Substitutions in a minibinder against YceD

The target is the large ribosomal RNA subunit accumulation protein YceD from Pseudomonadota.

Target sequence: MKTLTINNLEFAQSAQSVTGVLDIVEMDRLADVLLIHEAMPELNIQFTLAGHNKKYSLPSLHLSIDAHLPTTCQRCLNAMSLSLKLEFDYLITDNEPAEFDENDDLDWLEISPAMSVSALVEDELLIAFPIAPTHSSEQQGECKQHITHSGEKPNPFAALKDLMKKSS

Starting binder sequence: DFFYDILRILANEEGRESLLKKKDAIRDILRRRYGVDEPDIDPENFIGLRRVRAVVESYSFAKSIYELFKALNN

Predicted structure:
């Protein structure tokens, strides 16, 4: 899939909208942090980006992301699918807004004639990706390896000690 | 249980490498978007969105756990 680049101020002011599907080949930074092994669940990243000229006092963008990311559960070490459903609003401006933090979902982006949509989606997925992904309660049946094979996994304290010797 | 999840990822070579790459990517994003110019993320000095601050705090906590275990092996 080709990288989509927009003039973000013009896109916001003209209330343009785009919906797309992104491939992992466009997201090297995200691919680097996914703990992917063979036989992983299917990766799916869908987004919608919409401009608004009158929703706020400045032109803005609304980004919706619906992503299913293959990774490795850090409790059982088996494959899992991480589901992320995210929404963001961005003011498009060259000056950081002074009263910005009153809305958890309202952010800002610098005016750019050539903003990469895939890089923005990748940024938000990287921020949202949990530091230690684990199976959800709905996926509980797939998270059994530590119960069934106790004692076969590396001792985390022993492995951590080895790491610390290496770093000195 | 978050504490033990951090221990597991720090003990796993692949997980450890992924954690370091995540930290570096987050640091780069914070620099580009919010002007954070620190080599390490500091949640007490971060001015930004509440959701992003929560992420910063999580990585700061993971660093503290690593430093604690480093000290315990001396």

Every structure and binding outcome here is a prediction from modeled complexes, and none has been measured.

Step 1 applies F2L/K22Q to the starting binder, which serves as the first template. Binder Phe2, at the N-terminus, rests against target Ile131. Binder Lys22, in helix 2, lies against target Val33 and Phe129 and hydrogen-bonds to the backbone of Pro130 and Ile131. Were the binder to take on this pair, the predicted result would be essentially no change in binding. Leu2 finds no lasting partner, Gln22 keeps the side-chain contacts without the hydrogen bonds, and binder Ile6 leaves target Ile131. These contacts seem dispensable in this arrangement, but with nothing gained, the template stays.

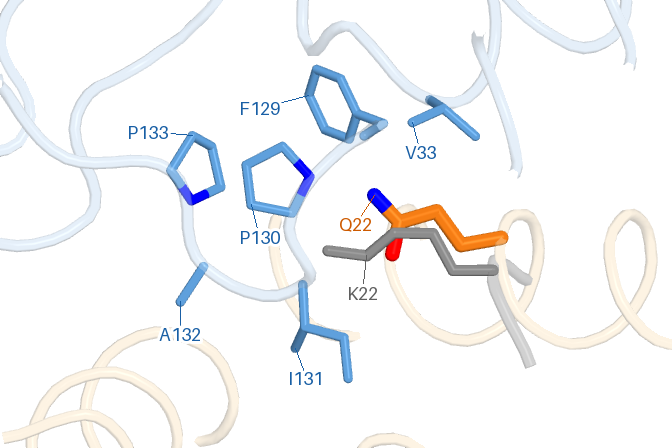
K22Q near target Val33, Phe129, Pro130 and Ile131, with the old side chain in gray, the new one in orange and target residues in blue. Here and below, any dashes link polar atoms that lie close in one sampled model; the discussion ignores those that don't recur across predictions.

Step 2 is R50Y, at the start of binder helix 3, where the arginine forms a salt bridge with target Asp104. Once it is introduced, the modeled interaction strengthens. Tyr50 lies against Asp104 and the binder settles into a different position. Binder Lys22 now touches target Ile131, binder Arg33 gains a salt bridge to target Asp123, and binder Tyr34 reaches target Trp108. Binder Phe2 and Ile6 give up Ile131, while binder Arg8 is no longer close to the like charge of target Arg75. The benefit probably comes from this broader reseating, which outweighs the lost salt bridge. R50Y joins the template.

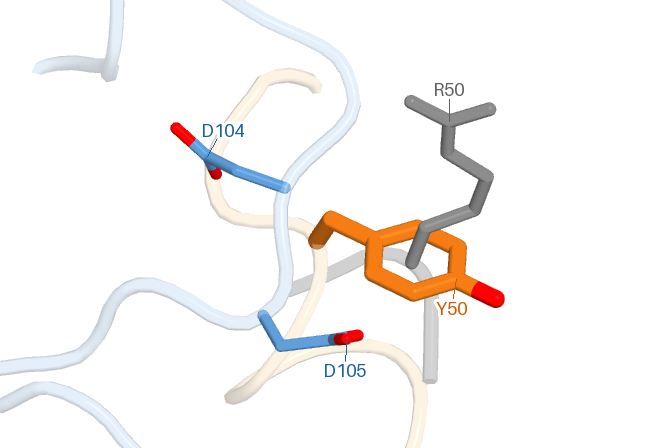
R50Y beside target Asp104 and Asp105.

Step 3 is Y59E, in binder helix 3. Tyr59 touches target Ile131 in the starting design but has no consistent partner in the current template. With this substitution in the binder, predicted affinity falls sharply. Glu59 has no partner either, yet the binder moves. Its Ile26, Leu49 and Tyr50 meet target Ile127, while its contacts from Gly48 to target Phe100, Tyr50 to Asp104 and Ile29 to Leu126 disappear. Direct contacts at position 59 cannot explain this. The ring may support the binder's own fold, or the added negative charge may suit this acidic target poorly.

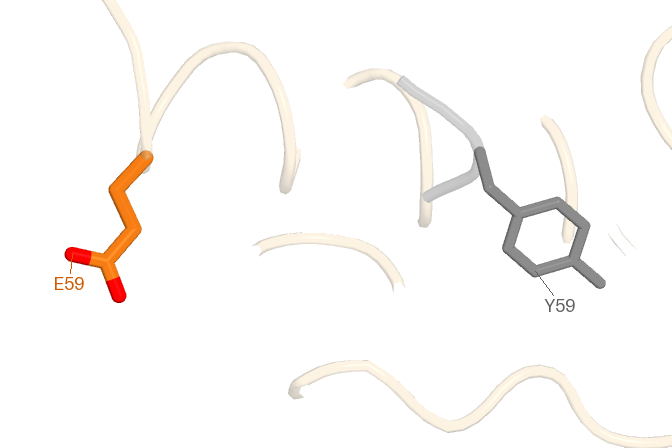
Y59E, with the old binder laid onto the new pose and no target residue near enough to draw.

Step 4 is D5E/V56P. Binder Asp5, in helix 1, forms a salt bridge with target Arg75, and binder Val56, in helix 3, makes no regular contact with the target. The variant's computed interaction is far weaker than the template's. Glu5 only grazes target Gln74 and Arg75, and Pro56 engages nothing. The binder is displaced, its Tyr50 moving to target Ile131 as its Tyr34 leaves Trp108. Proline lacks the amide hydrogen needed within a helix, so distortion of helix 3 is a likely cause, although this step does not separate the two substitutions.

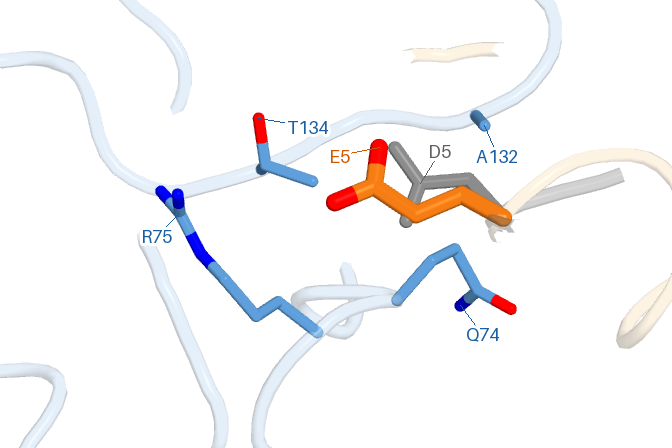
D5E near target Gln74, Arg75, Ala132 and Thr134.

Step 5 is G48S, in the binder loop before helix 3, where the glycine makes a backbone-to-backbone hydrogen bond with target Phe100. Modeling suggests that the binder loses affinity with this substitution. Ser48 only brushes Phe100, the hydrogen bond is gone, and the binder sits differently. Glycine permits backbone angles and close approaches that other residues resist, and this bond may depend on that freedom.

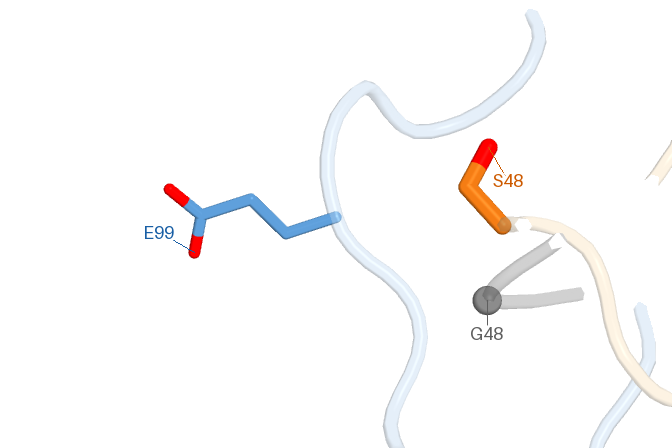
G48S next to target Glu99.

Step 6 is E14S/I29Y, both in binder helix 2. Glu14 lies against target Leu35 and His37 and hydrogen-bonds to the histidine. Ile29 fits against target Asp123, Leu126 and Ile127. Think of this pair as a large predicted downgrade to binding. The complex cannot be modeled with confidence, so no new contacts can be trusted. Serine may be too short to reach His37, and tyrosine may be too bulky for the helical surface that isoleucine fits. Either or both could be responsible.

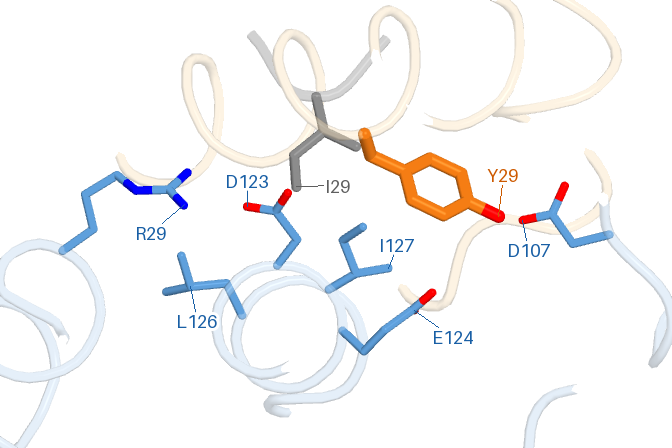
I29Y among target Arg29, Asp107, Asp123, Glu124, Leu126 and Ile127.

Step 7 is R51Y/V55A, both in binder helix 3. Arg51 lies against target Phe88 and Asp107 and forms a salt bridge with Glu124, while Val55 touches target Ile127. Were the binder to take on both, the expected result would be a severe loss of binding. The helix ends up on another part of the target, with Tyr51 against Pro156 and Ala159 and the Ala55 backbone hydrogen-bonded to Lys153. The binder's links to target Asp104 and Trp108 and its backbone bond to Phe100 are lost. Removing a charge pair and trimming a hydrophobic contact together plausibly leaves too little to hold helix 3 in place.

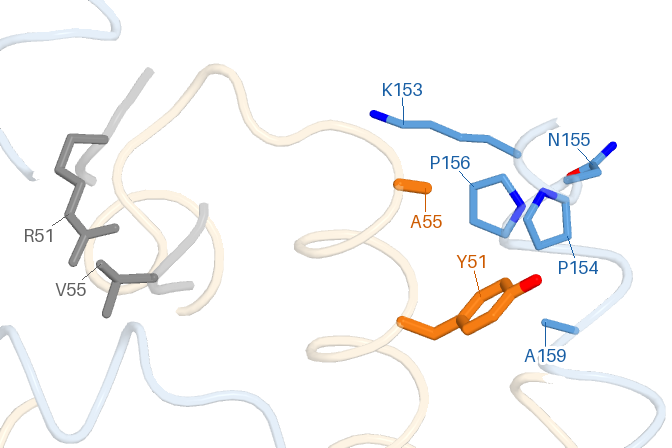
R51Y/V55A near target Lys153, Pro154, Pro156 and Ala159, with the old binder laid onto the new pose.

Step 8 is D5E/I9V, both in binder helix 1. Asp5 has its salt bridge to target Arg75, and Ile9 contacts target Gln74, Ile131 and Ala132. Once the pair is introduced, the predicted interaction strengthens. Glu5 keeps the salt bridge and also lies along target Gln74, Arg75 and Thr134. Val9 retains Gln74 and Ala132 but releases Ile131, and binder Asn73 gains a hydrogen bond to target Ser167. The longer acid and the smaller hydrophobic residue may together let the helix fit more closely, though neither can be credited alone. Since Glu5 is compatible with a gain here, suspicion for step 4 falls further on the proline. The template now carries D5E/I9V/R50Y.

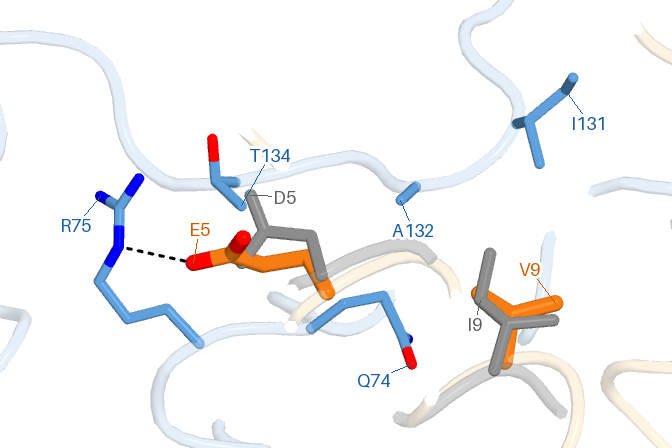
D5E/I9V beside target Gln74, Arg75, Ile131, Ala132 and Thr134.

Step 9 is K22Q/Y59E. In the current template, binder Lys22 hydrogen-bonds to the backbone of target Leu126, Ile127 and Phe129 and touches Ile131, while binder Tyr59 still has no regular partner. With both substitutions in, computed affinity drops steeply. Gln22 keeps the bonds to Leu126 and Phe129 and touches Val33, but loses Ile127 and Ile131. Glu59 remains unengaged. The binder moves, and its Leu49 leaves target Phe100 and Trp108. Y59E could suffice to explain this, given step 3, so the share due to K22Q is unclear.

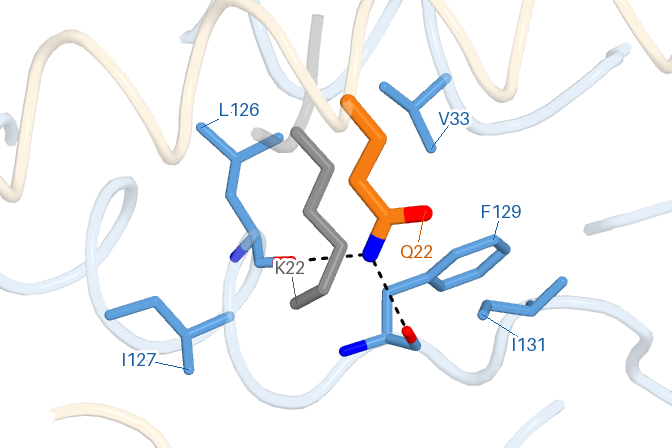
K22Q near target Val33, Leu126, Ile127, Phe129 and Ile131.

Step 10 is D1S/Y59E. Neither binder Asp1, at the N-terminus, nor binder Tyr59 holds a lasting contact with the target. This variant's modeled interaction loses a great deal of strength against the template. The new residues find no partners, but the binder is again displaced, losing the Lys22 bond to target Ile127 and the Leu49 contacts with target Phe100 and Trp108. Removing the terminal acid offsets the added charge without rescuing the design, which argues against net charge as the whole explanation.

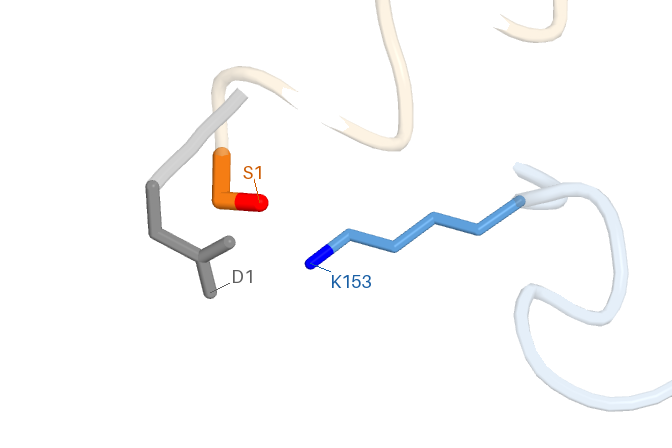
D1S near target Lys153.

Step 11 is K22Q/E57R. Binder Lys22 holds the target backbone at Leu126, Ile127 and Phe129, and binder Glu57, in helix 3, has no consistent target contact. Modeling suggests that the binder loses much of its affinity. Gln22 again misses Ile127 and Ile131, Arg57 finds no partner, and binder Asn73 loses its bond to target Ser167. The contacts point toward position 22, although an indirect effect of the charge reversal remains possible.

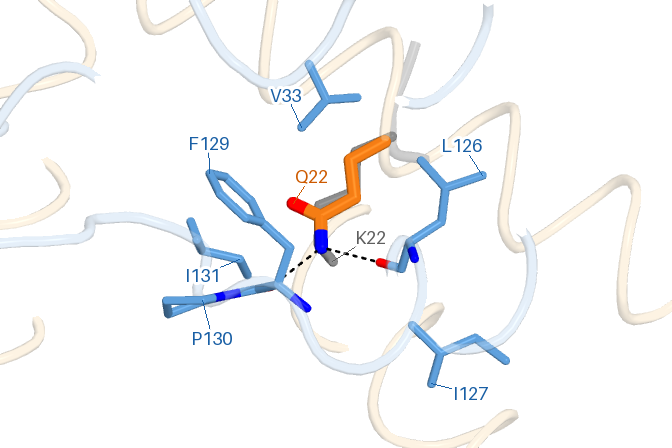
K22Q near target Val33, Leu126, Ile127, Phe129, Pro130 and Ile131.

Step 12 is K22Q alone, replacing the same backbone-binding lysine. Think of it as a major downgrade to predicted binding. Gln22 touches target Val33 and Phe129 and bonds to the backbone of Leu126 and Phe129, but not Ile127. Binder Arg51, Val52 and Phe61 lose target Asp107, Trp108 and Ile131, respectively, and new contacts with target Pro156 and Leu160 do not compensate. Target Leu126 and Ile127 lie at the end of a helix, where exposed carbonyls would favor lysine's positive ammonium group over a neutral amide. In the starting binder the lysine bonds to a different stretch of backbone, which may be why its replacement is tolerated in step 1.

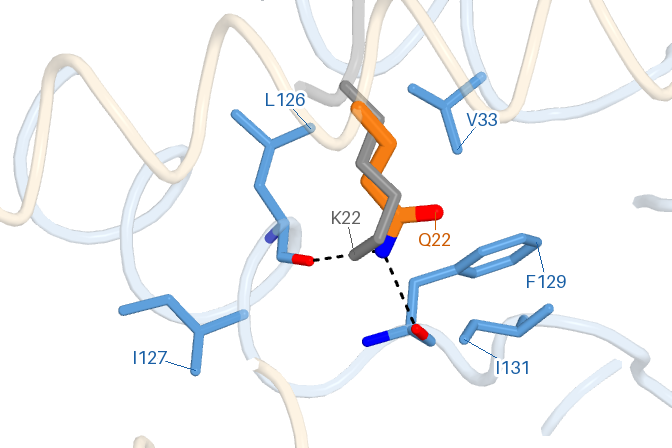
K22Q among target Val33, Leu126, Ile127, Phe129 and Ile131.

Step 13 is R8L/L10Y, both in binder helix 1. Arg8 rests against target Leu77, and Leu10 only skims target Leu163. Were the binder to adopt this pair, the predicted result would be a heavy loss of binding. Neither new residue keeps a target contact. Farther away, binder Arg33 loses its salt bridge to target Asp123, binder Tyr50 leaves Glu102, and binder Val52 leaves Trp108. The modest local losses hardly account for the size of the drop, and altered packing of the binder's helices may be involved.

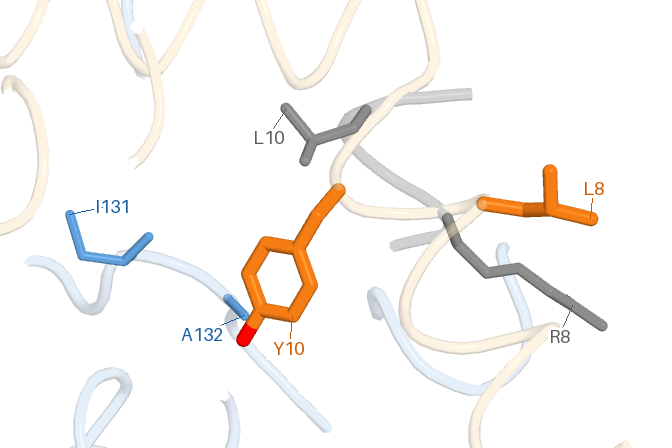
R8L/L10Y with target Ile131 and Ala132, the old binder laid onto the new pose.

Step 14 is Y59E alone, at the binder tyrosine that has no regular target partner. Once it is introduced, the computed interaction weakens greatly. Glu59 makes no lasting contact, the binder changes position, its Lys22 loses the bond to target Ile127, and its Tyr34 and Leu49 both leave target Trp108. The substitution is thus unfavorable by itself on two templates, consistent with Tyr59 indirectly supporting the binding surface.

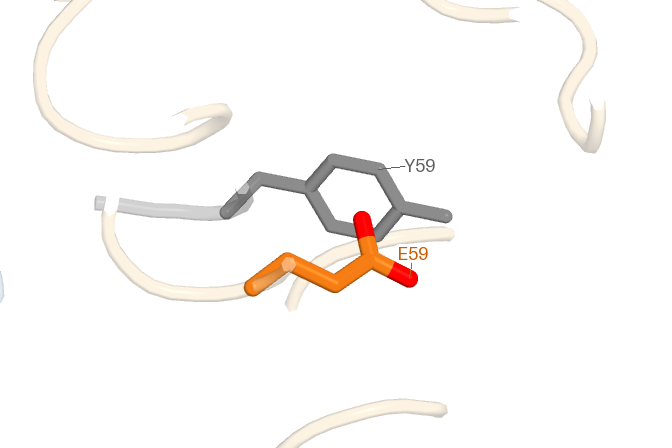
Y59E, with no target residue close enough to be drawn.

Step 15 applies F2L/K22Q to the current template. Binder Phe2 now only grazes target Ala132, while binder Lys22 bonds to the backbone of target Leu126, Ile127 and Phe129. With this pair in the binder, predicted affinity falls. Leu2 has no partner, Gln22 loses Ile127 and Ile131, and binder Asn73 loses target Ser167. The contacts do not explain why the drop is milder than with K22Q alone. The same pair is neutral in step 1, so its effect appears to depend on how the rest of the binder sits.

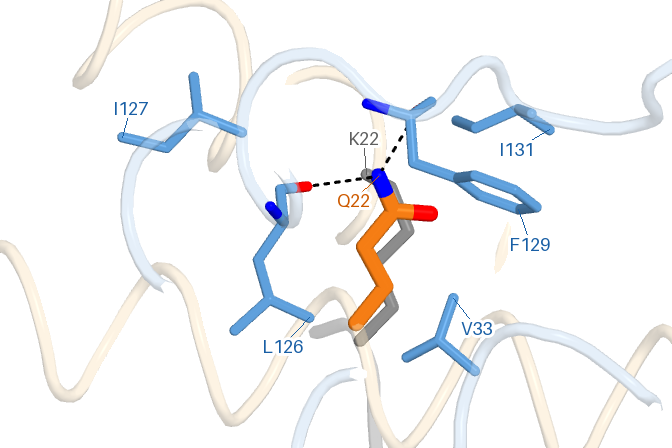
K22Q beside target Val33, Leu126, Ile127, Phe129 and Ile131.

Step 16 is L49T/V55F. Binder Leu49, in the loop before helix 3, lies against target Phe100 and Trp108, and binder Val55 touches target Ile127. The variant's modeled interaction is much weaker than the template's. Thr49 contacts target Asp107 in place of the aromatic rings, and Phe55 has no consistent partner. Binder Lys22, Val52 and Leu72 also lose target Ile127, Trp108 and Leu160, respectively. Threonine is probably too small and polar for the aromatic patch, and phenylalanine may not fit valine's space, but their effects are not separated.

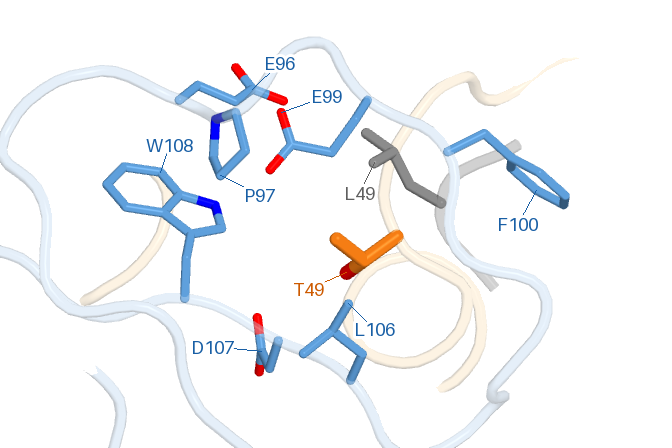
L49T among target Glu96, Pro97, Phe100, Leu106, Asp107 and Trp108.

The best design overall is the template from step 8, carrying D5E/I9V/R50Y. It is predicted to bind far better than the starting binder, and its interface is modeled with confidence.

Final binder sequence: DFFYEILRVLANEEGRESLLKKKDAIRDILRRRYGVDEPDIDPENFIGLYRVRAVVESYSFAKSIYELFKALNN

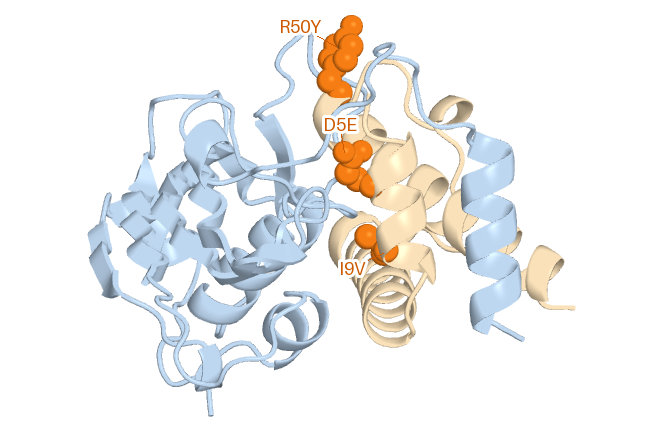
The whole final complex, with the target in pale blue, the binder in pale orange and the side chains that differ from the start as orange spheres.

The predictions favor a binder that covers the target helix at Asp123 to Ile127 with compact hydrophobic side chains, here Ala25, Ile26, Ile29 and Val55. They favor lysine at binder position 22 to bond with the target backbone at that helix's end. Binder Arg33 and Arg51 supply positive charge to the acidic patch of target Asp107, Asp123 and Glu124. Near target Phe100, Asp104 and Trp108, the preferred binder has glycine at 48, leucine at 49 and tyrosine at 50, supported by Tyr34 and Val52. In binder helix 1, glutamate at 5 together with valine at 9 suits target Gln74, Arg75 and Ala132.

The clearest substitutions to avoid in this binder are glutamine at 22, serine at 48 and glutamate at 59, even though Tyr59 has no lasting target contact. Proline within helix 3, aromatic rings at 10, 29, 51 or 55, alanine at 55, and replacement of Arg8, Glu14 or Leu49 also accompany large predicted losses, but that evidence comes only from paired substitutions.